Editing a minibinder against a DUF5615 family PIN-like protein

The binder covers a largely loop-built surface of its target, a DUF5615 family PIN-like protein from Rubrivirga, where acidic and polar side chains mingle with hydrophobic ones. It is an 84-residue minibinder that meets this surface with two helices. All structures and effects on binding described here are computed, not measured.

Target sequence: MRLLADENVSLLSILLLRDRGLDVVSVLETHPGLDDPDVIRLARRLGRALITFDSDIGERIFKDGDPPPPSVIYLRFIQSDAEETARVVLQLLALDGVRVGESYVTYRNGRVRHQPLPPSTAPE

Starting binder sequence: QMSKKEERKAILKAIKGAAKYALKLVKRIIAIIEILDEVESSDDSESSEERKKRLKRGIKFKIQMFIDTVAALRALLKAYLRAQ

Computed backbone of the complex, before any changes:
């Protein structure tokens, strides 16, 4: 799976994911300071699932109608350990429930919730 | 091969981006501190002790990210001055 990590995801977590063979692009490395609508647009344009700690991403997609990326992985916890973040992402990617172009996946307190993403009418 | 004018322009863009990110980090640090203050004021349970520990680690983690960003800003300023 091709991934885009927003700026909040620690670069050490990104390196750990890359060590496991994952294709991860970091907004922090490539576009520091990019605002949320542009992060969503970038993930959609690149065809990458978006990893984020930010609840505003979901609000923009579901409430404001921003065209979604292929998938969103929303990590609902305080980032305090780069290994934990990488482990959670690897765990979520091993589940059948993470689907390109269909899922907004929330991780909180060891629980995983899936919501369908709104259908996209704009090309990627 | 970039001209010095093009190089300075690229460095200024990077400085602006890193500065915007640093501001976002400060806002997030303050938000976590506010949550910690609320938890310490109203909840003494053992489960709240684990939550307090996680919040404190999160503050330390983001402070380190901020320190790293400031170091990057300093390096970018040095590169900008050399591109004169």

Each variant is made from the best design so far, the incumbent, and compared with it. Edits always refer to binder residues.

Q: Where does K13E+A14K+Y21F land relative to the incumbent, the starting design?

A: Above it in the predictions, so all three edits carry forward. They lie on helix 1. Position 13 makes no steady contact before or after, while the new K14 grazes target P32. Binder F21 still rests against target E7 and L28, but lacks the tyrosine's hydrogen bond to the E7 backbone. That bond appears dispensable, though no single edit can be credited with the gain.

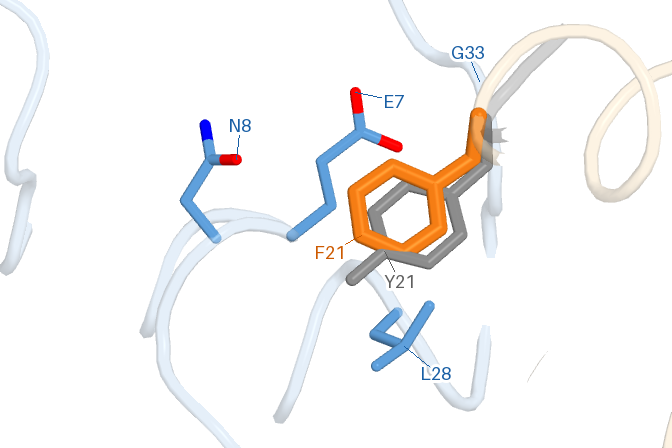
Y21F beside target E7, N8, L28 and G33, with the old side chain gray, the new one orange and target residues blue. The close-ups each come from a single predicted structure, whose polar contacts are dashed; the discussion ignores those that don't recur across predictions.

Q: How does K24Y+F61M affect the binder's recognition of the target?

A: Predicted recognition suffers badly. In the incumbent, K24 on helix 1 forms salt bridges with target E7 and D35, and F61 on helix 2 lies against target S10 and Q79 through A82. The variant gives up both a positive charge and a flat ring, and cannot be placed reliably on the target. Either loss could be responsible.

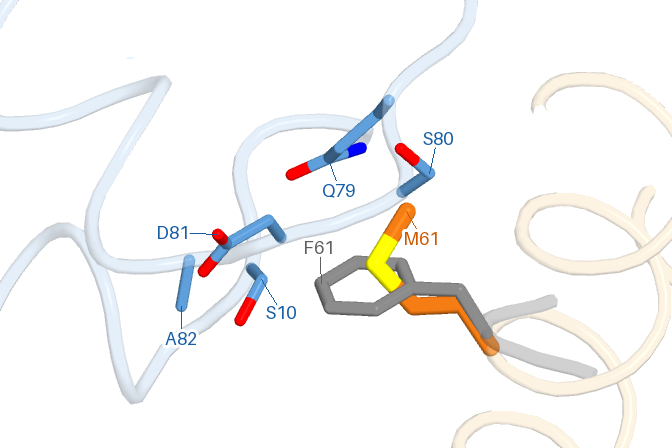
F61M near target S10 and Q79 through A82, with the variant laid onto the earlier design's pose.

Q: Could K24D+R54K+K62E boost binding?

A: No, it is predicted to weaken binding greatly. Aspartate at 24 would face the acidic target E7 and D35, suggesting repulsion. On helix 2, R54 hydrogen-bonds to the target's I78 backbone and pairs with its E84, which a shorter lysine may do less well. Binder K62 only brushes target N8 and Q79. No dependable bound arrangement emerges to separate these effects.

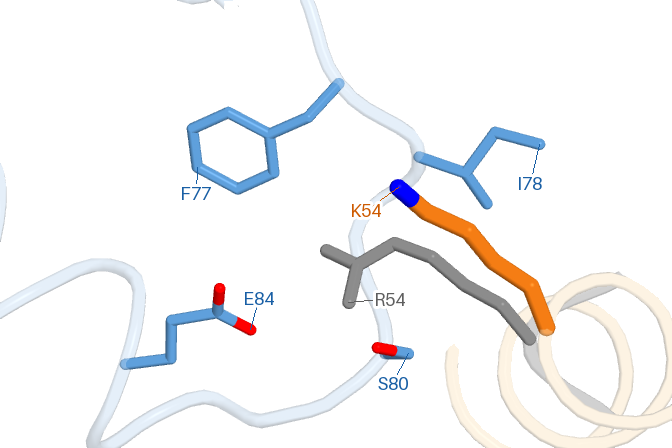
R54K with target F77, I78, S80 and E84.

Q: Judge K14N+K20D: does binding drop?

A: Yes, predicted binding drops steeply, and the binder's position becomes uncertain. Binder K14 has only a glancing contact with target P32, but K20, also on helix 1, hydrogen-bonds to the target's G33 backbone and forms a salt bridge with its D35. Aspartate would turn that attraction into repulsion, a plausible cause, although K14N may contribute.

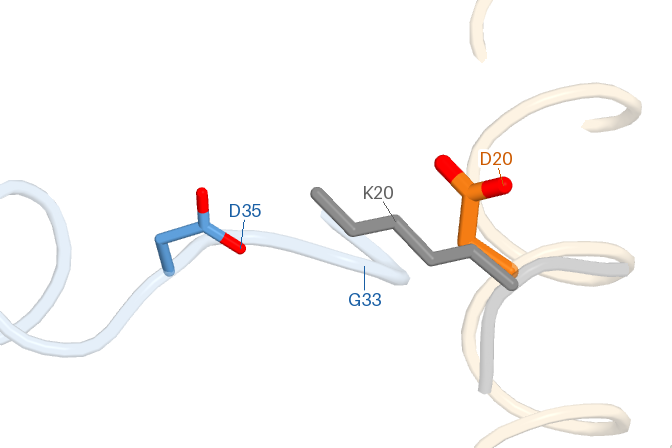
K20D alongside target G33 and D35.

Q: Where does L55K+M65L stand against the incumbent?

A: Far below it, as modelled. Both helix 2 residues make only faint contact in the incumbent, L55 with target I78, and M65 with target E7, N8, S10 and Q79. One edit adds a charge and the other swaps a flexible chain for a branched one. The variant finds no convincing placement, and such light contacts do not explain so large a loss.

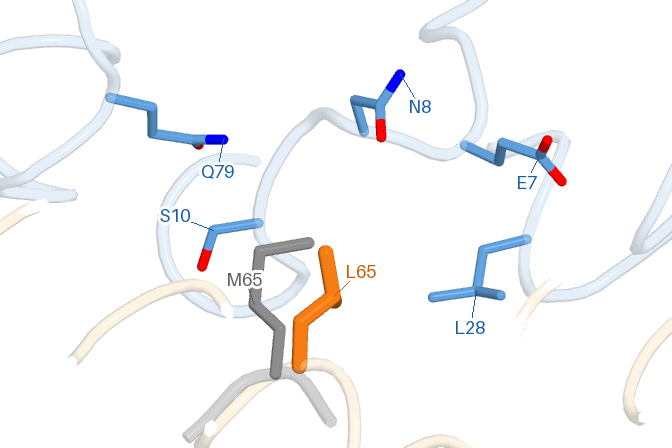
M65L among target E7, N8, S10, L28 and Q79.

Q: What does K20A+F21Q+R28K do to recognition?

A: Recognition is predicted to suffer severely, leaving the complex ill defined. Along helix 1, alanine cannot keep K20's bonds to target G33 and D35, and polar glutamine replaces the ring lying on target E7 and L28. R28K preserves the charge of a residue that merely skims target I78. The first two edits look more disruptive, but neither is tested alone here.

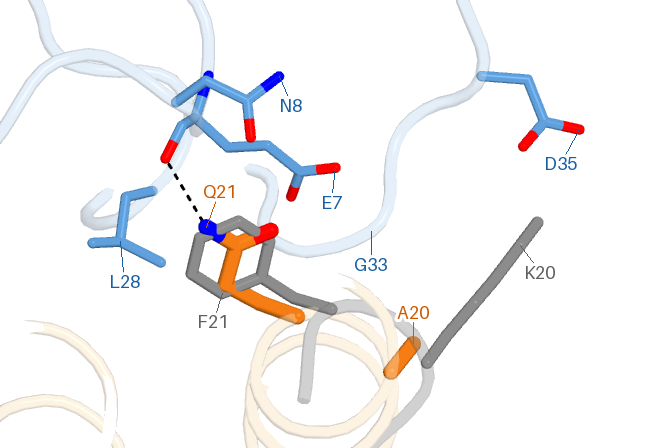
F21Q and K20A with target E7, N8, L28, G33 and D35.

Q: Might F61Y strengthen binding?

A: No, binding is expected to fall sharply. The only addition is a hydroxyl on the ring that sits against target S10 and Q79 through A82, yet the binder no longer docks convincingly. Perhaps the ring's tip has no spare room, or the hydroxyl is buried without a partner. Polar neighbours do not guarantee that a polar group will fit.

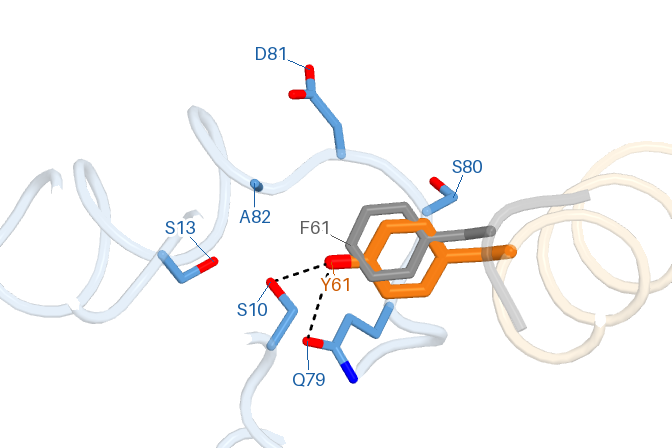
F61Y against target S10, S13 and Q79 through A82.

Q: Does binding drop with F21N+G58D+F61Y?

A: Yes, the predicted drop is large, with no trustworthy bound structure. Asparagine removes the ring facing target E7 and L28, and aspartate adds charge on helix 2 where glycine just reaches target I78, Q79 and S80. Since F61Y alone already fares very poorly, this variant says little about the other two edits.

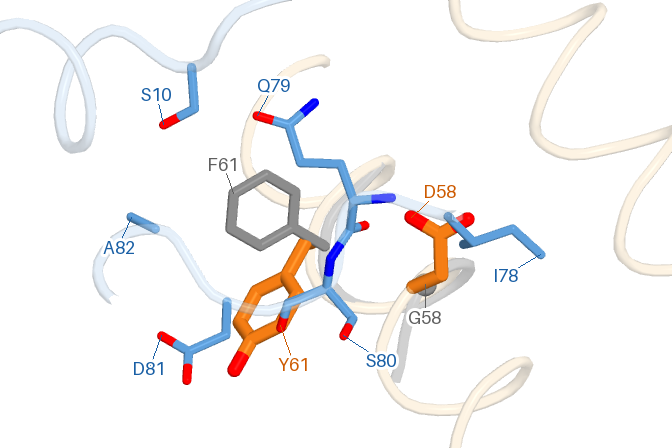
F61Y and G58D near target S10 and I78 through A82, with the variant laid onto the earlier design's pose.

Q: Where does R54G+R57K land relative to the incumbent?

A: Below it, by prediction. Glycine removes the side chain that bonds to target I78 and E84, and may also loosen helix 2. R57K keeps the charge at a position in light contact with target S80. The variant's placement is uncertain. Leaving position 54 empty may be costly, but this does not show that arginine is required.

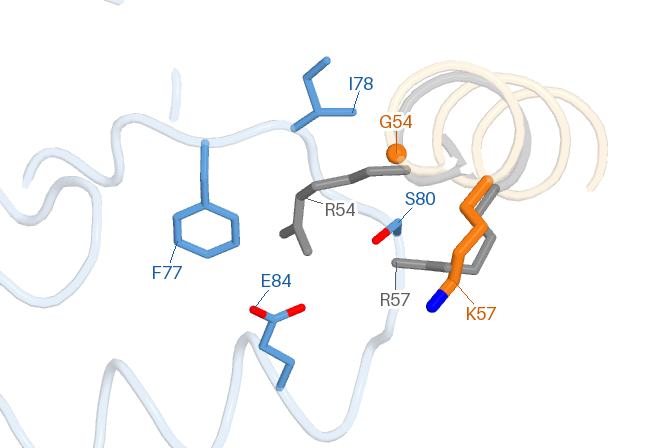
R54G and R57K beside target F77, I78, S80 and E84.

Q: How does recognition respond to F61L?

A: It suffers in the model, though less than with F61Y. Leucine stays hydrophobic but is smaller and not flat, so it probably covers target S10 and Q79 through A82 less fully. With no reliable docking for the variant, the inference is that shape matters here along with hydrophobicity.

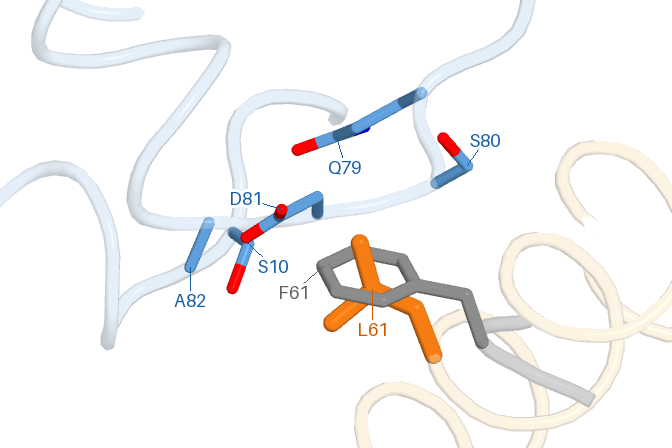
F61L next to target S10 and Q79 through A82.

Q: Could F21L+R54F boost affinity?

A: No, predicted affinity falls a long way. Leucine offers target E7 and L28 a smaller, branched surface in place of a ring. Phenylalanine at 54 cannot make arginine's bonds to target I78 and E84, although it is a natural hydrophobic partner for isoleucine. The bound arrangement is unresolved, and the loss cannot be assigned to either edit.

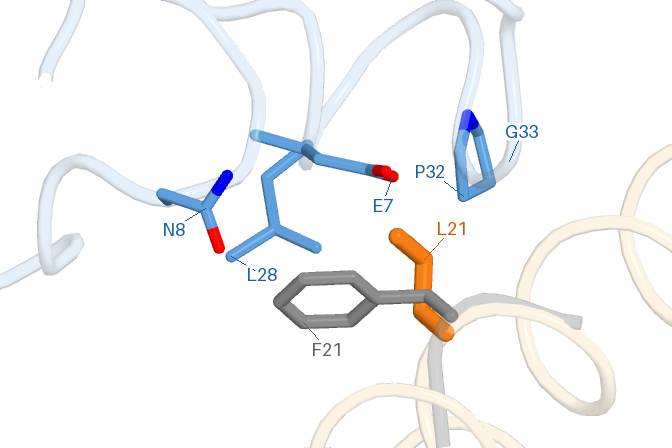
F21L near target E7, N8, L28, P32 and G33, with the variant laid onto the earlier design's pose.

Q: Judge F21N on its own: does binding drop?

A: Yes, computed binding drops. Where phenylalanine lies snugly on target E7 and L28, the small, polar asparagine only grazes those residues and G33. Next door, binder K20 loses its hydrogen bond to the target's G33 backbone. The ring probably supplies hydrophobic bulk that helps seat this part of helix 1.

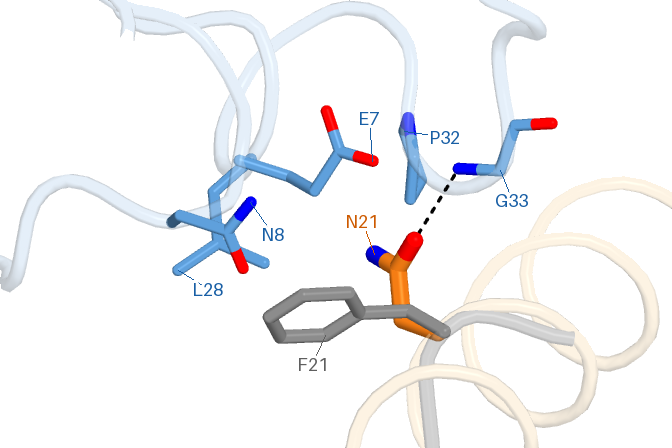
F21N with target E7, N8, L28, P32 and G33.

Q: Where does K20R+F21Y+F61H rank against the incumbent?

A: Far below it in the predictions, with no settled position on the target. Arginine keeps the charge facing target D35, and tyrosine restores the starting residue against target E7 and L28. Histidine puts a smaller, more polar ring by target S10 and Q79 through A82. The other results at position 61 make it a suspect, but the edits are confounded.

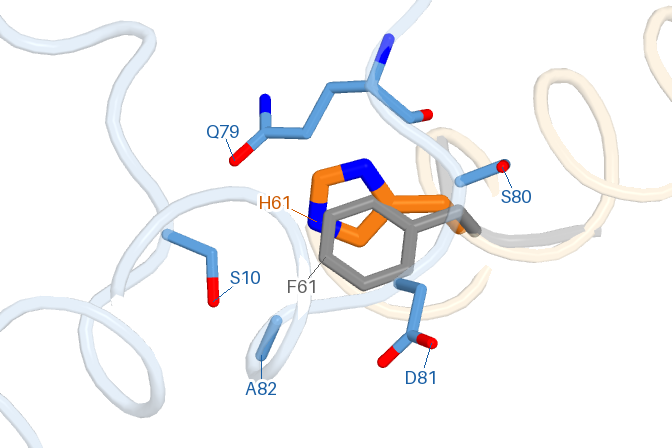
F61H near target S10 and Q79 through A82, with the variant laid onto the earlier design's pose.

Q: What is the effect of G17A+R57Q on recognition?

A: Modelled recognition is much poorer, and the docking is unreliable. Binder G17 on helix 1 lightly meets target P32 and G33, where even an added methyl group might crowd the loop. R57Q removes a positive charge near target S80. Both original contacts are faint, so the cause remains unclear.

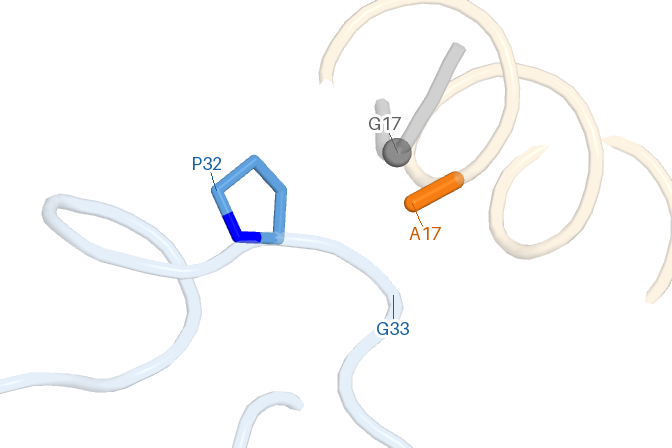
G17A facing target P32 and G33.

Q: Might F61R improve binding?

A: No, it is predicted to reduce binding drastically. Arginine could in principle pair with target D81, but no credible complex forms. A long, charged side chain seems a poor substitute for the nonpolar ring against target S10 and Q79 through A82, consistent with the other replacements at this position.

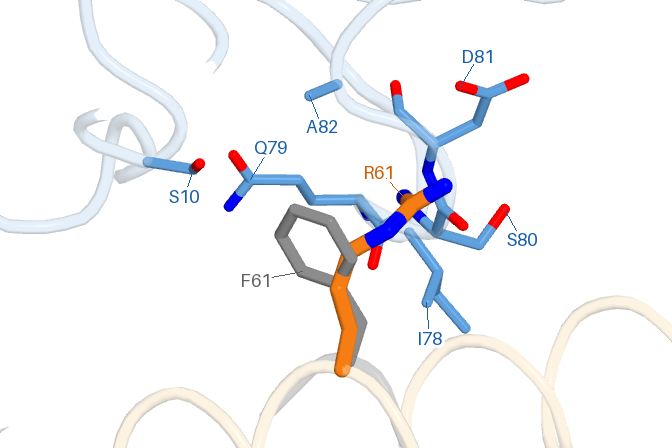
F61R beside target S10 and I78 through A82.

Q: Does binding drop with R54F+A72I?

A: No, predicted binding climbs, and both edits join the incumbent. Binder F54 trades arginine's hydrogen bond and salt bridge for packing against target I78. Further along helix 2, I72 reaches target L11, L28 and E29, where alanine made no steady contact. Binder K14 and A18 now settle against target P32, while K20 loses its hydrogen bond to target G33 and K24 its salt bridge to target E7.

Added hydrophobic contact appears to outweigh the lost polar bonds, though neither edit is isolated. R54F also appeared in a much poorer variant with F21L, so its partner edit evidently matters.

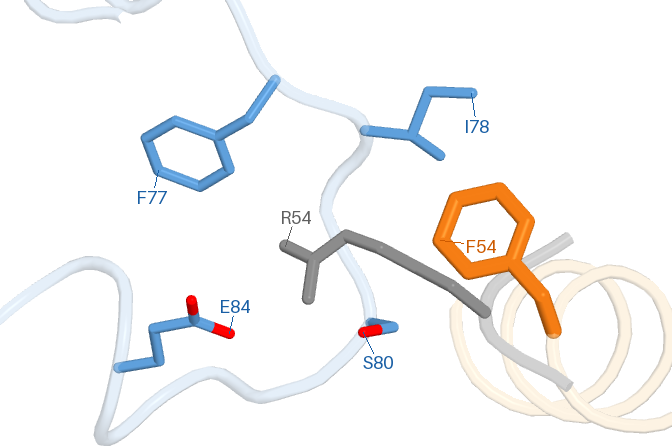
R54F with target F77, I78, S80 and E84.

Q: Where does G58V land relative to the incumbent, which now carries R54F+A72I?

A: Above it, as computed, and the edit is kept. Glycine makes no steady contact in this incumbent, whereas valine nestles against target I78, one helical turn from binder F54. It probably fills a gap and extends the hydrophobic cover over that isoleucine. The earlier G58D offered a charge instead, but came with other edits and allows no clean comparison.

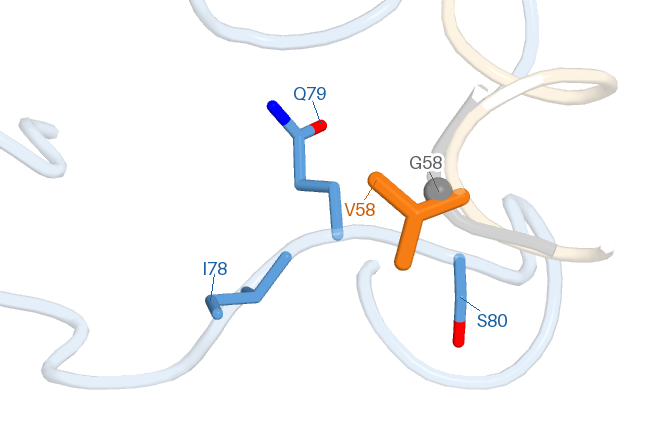
G58V next to target I78, Q79 and S80.

The best design overall is the starting binder with K13E+A14K+Y21F+R54F+G58V+A72I. It is predicted to bind far better than the start, and its interface is modelled with confidence.

Final binder sequence: QMSKKEERKAILEKIKGAAKFALKLVKRIIAIIEILDEVESSDDSESSEERKKFLKRVIKFKIQMFIDTVAILRALLKAYLRAQ

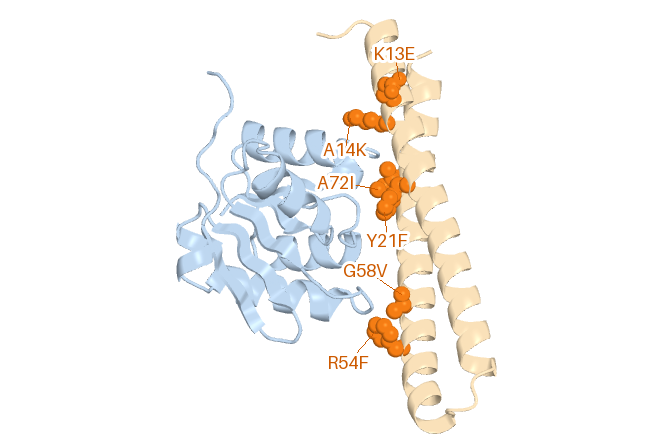
The whole final complex, with the target pale blue, the binder pale orange and side chains that differ from the start as orange spheres.

For this target, the predictions favor an interface built mainly on close packing. Binder position 61 prefers phenylalanine against target S10 and Q79 through A82, and position 21 favors the same ring against target E7, N8 and L28. Target I78 is well served by hydrophobic partners, F54 and V58, and binder I72 extends the contact to target L28 and E29. Of these three additions, only V58 is tested alone. Binder K14 and A18 rest on target P32, M65 meets target N8, and R57 contributes a hydrogen bond to target S80.

The predictions argue against tyrosine, leucine or arginine at binder position 61, and against a small polar residue at 21. More tentatively, because the evidence comes from combined edits, they discourage acidic residues at 20 and 24, which face the target's acidic E7 and D35. They do not require every hydrogen bond or salt bridge to survive, since the favored design gives up several while gaining hydrophobic contact.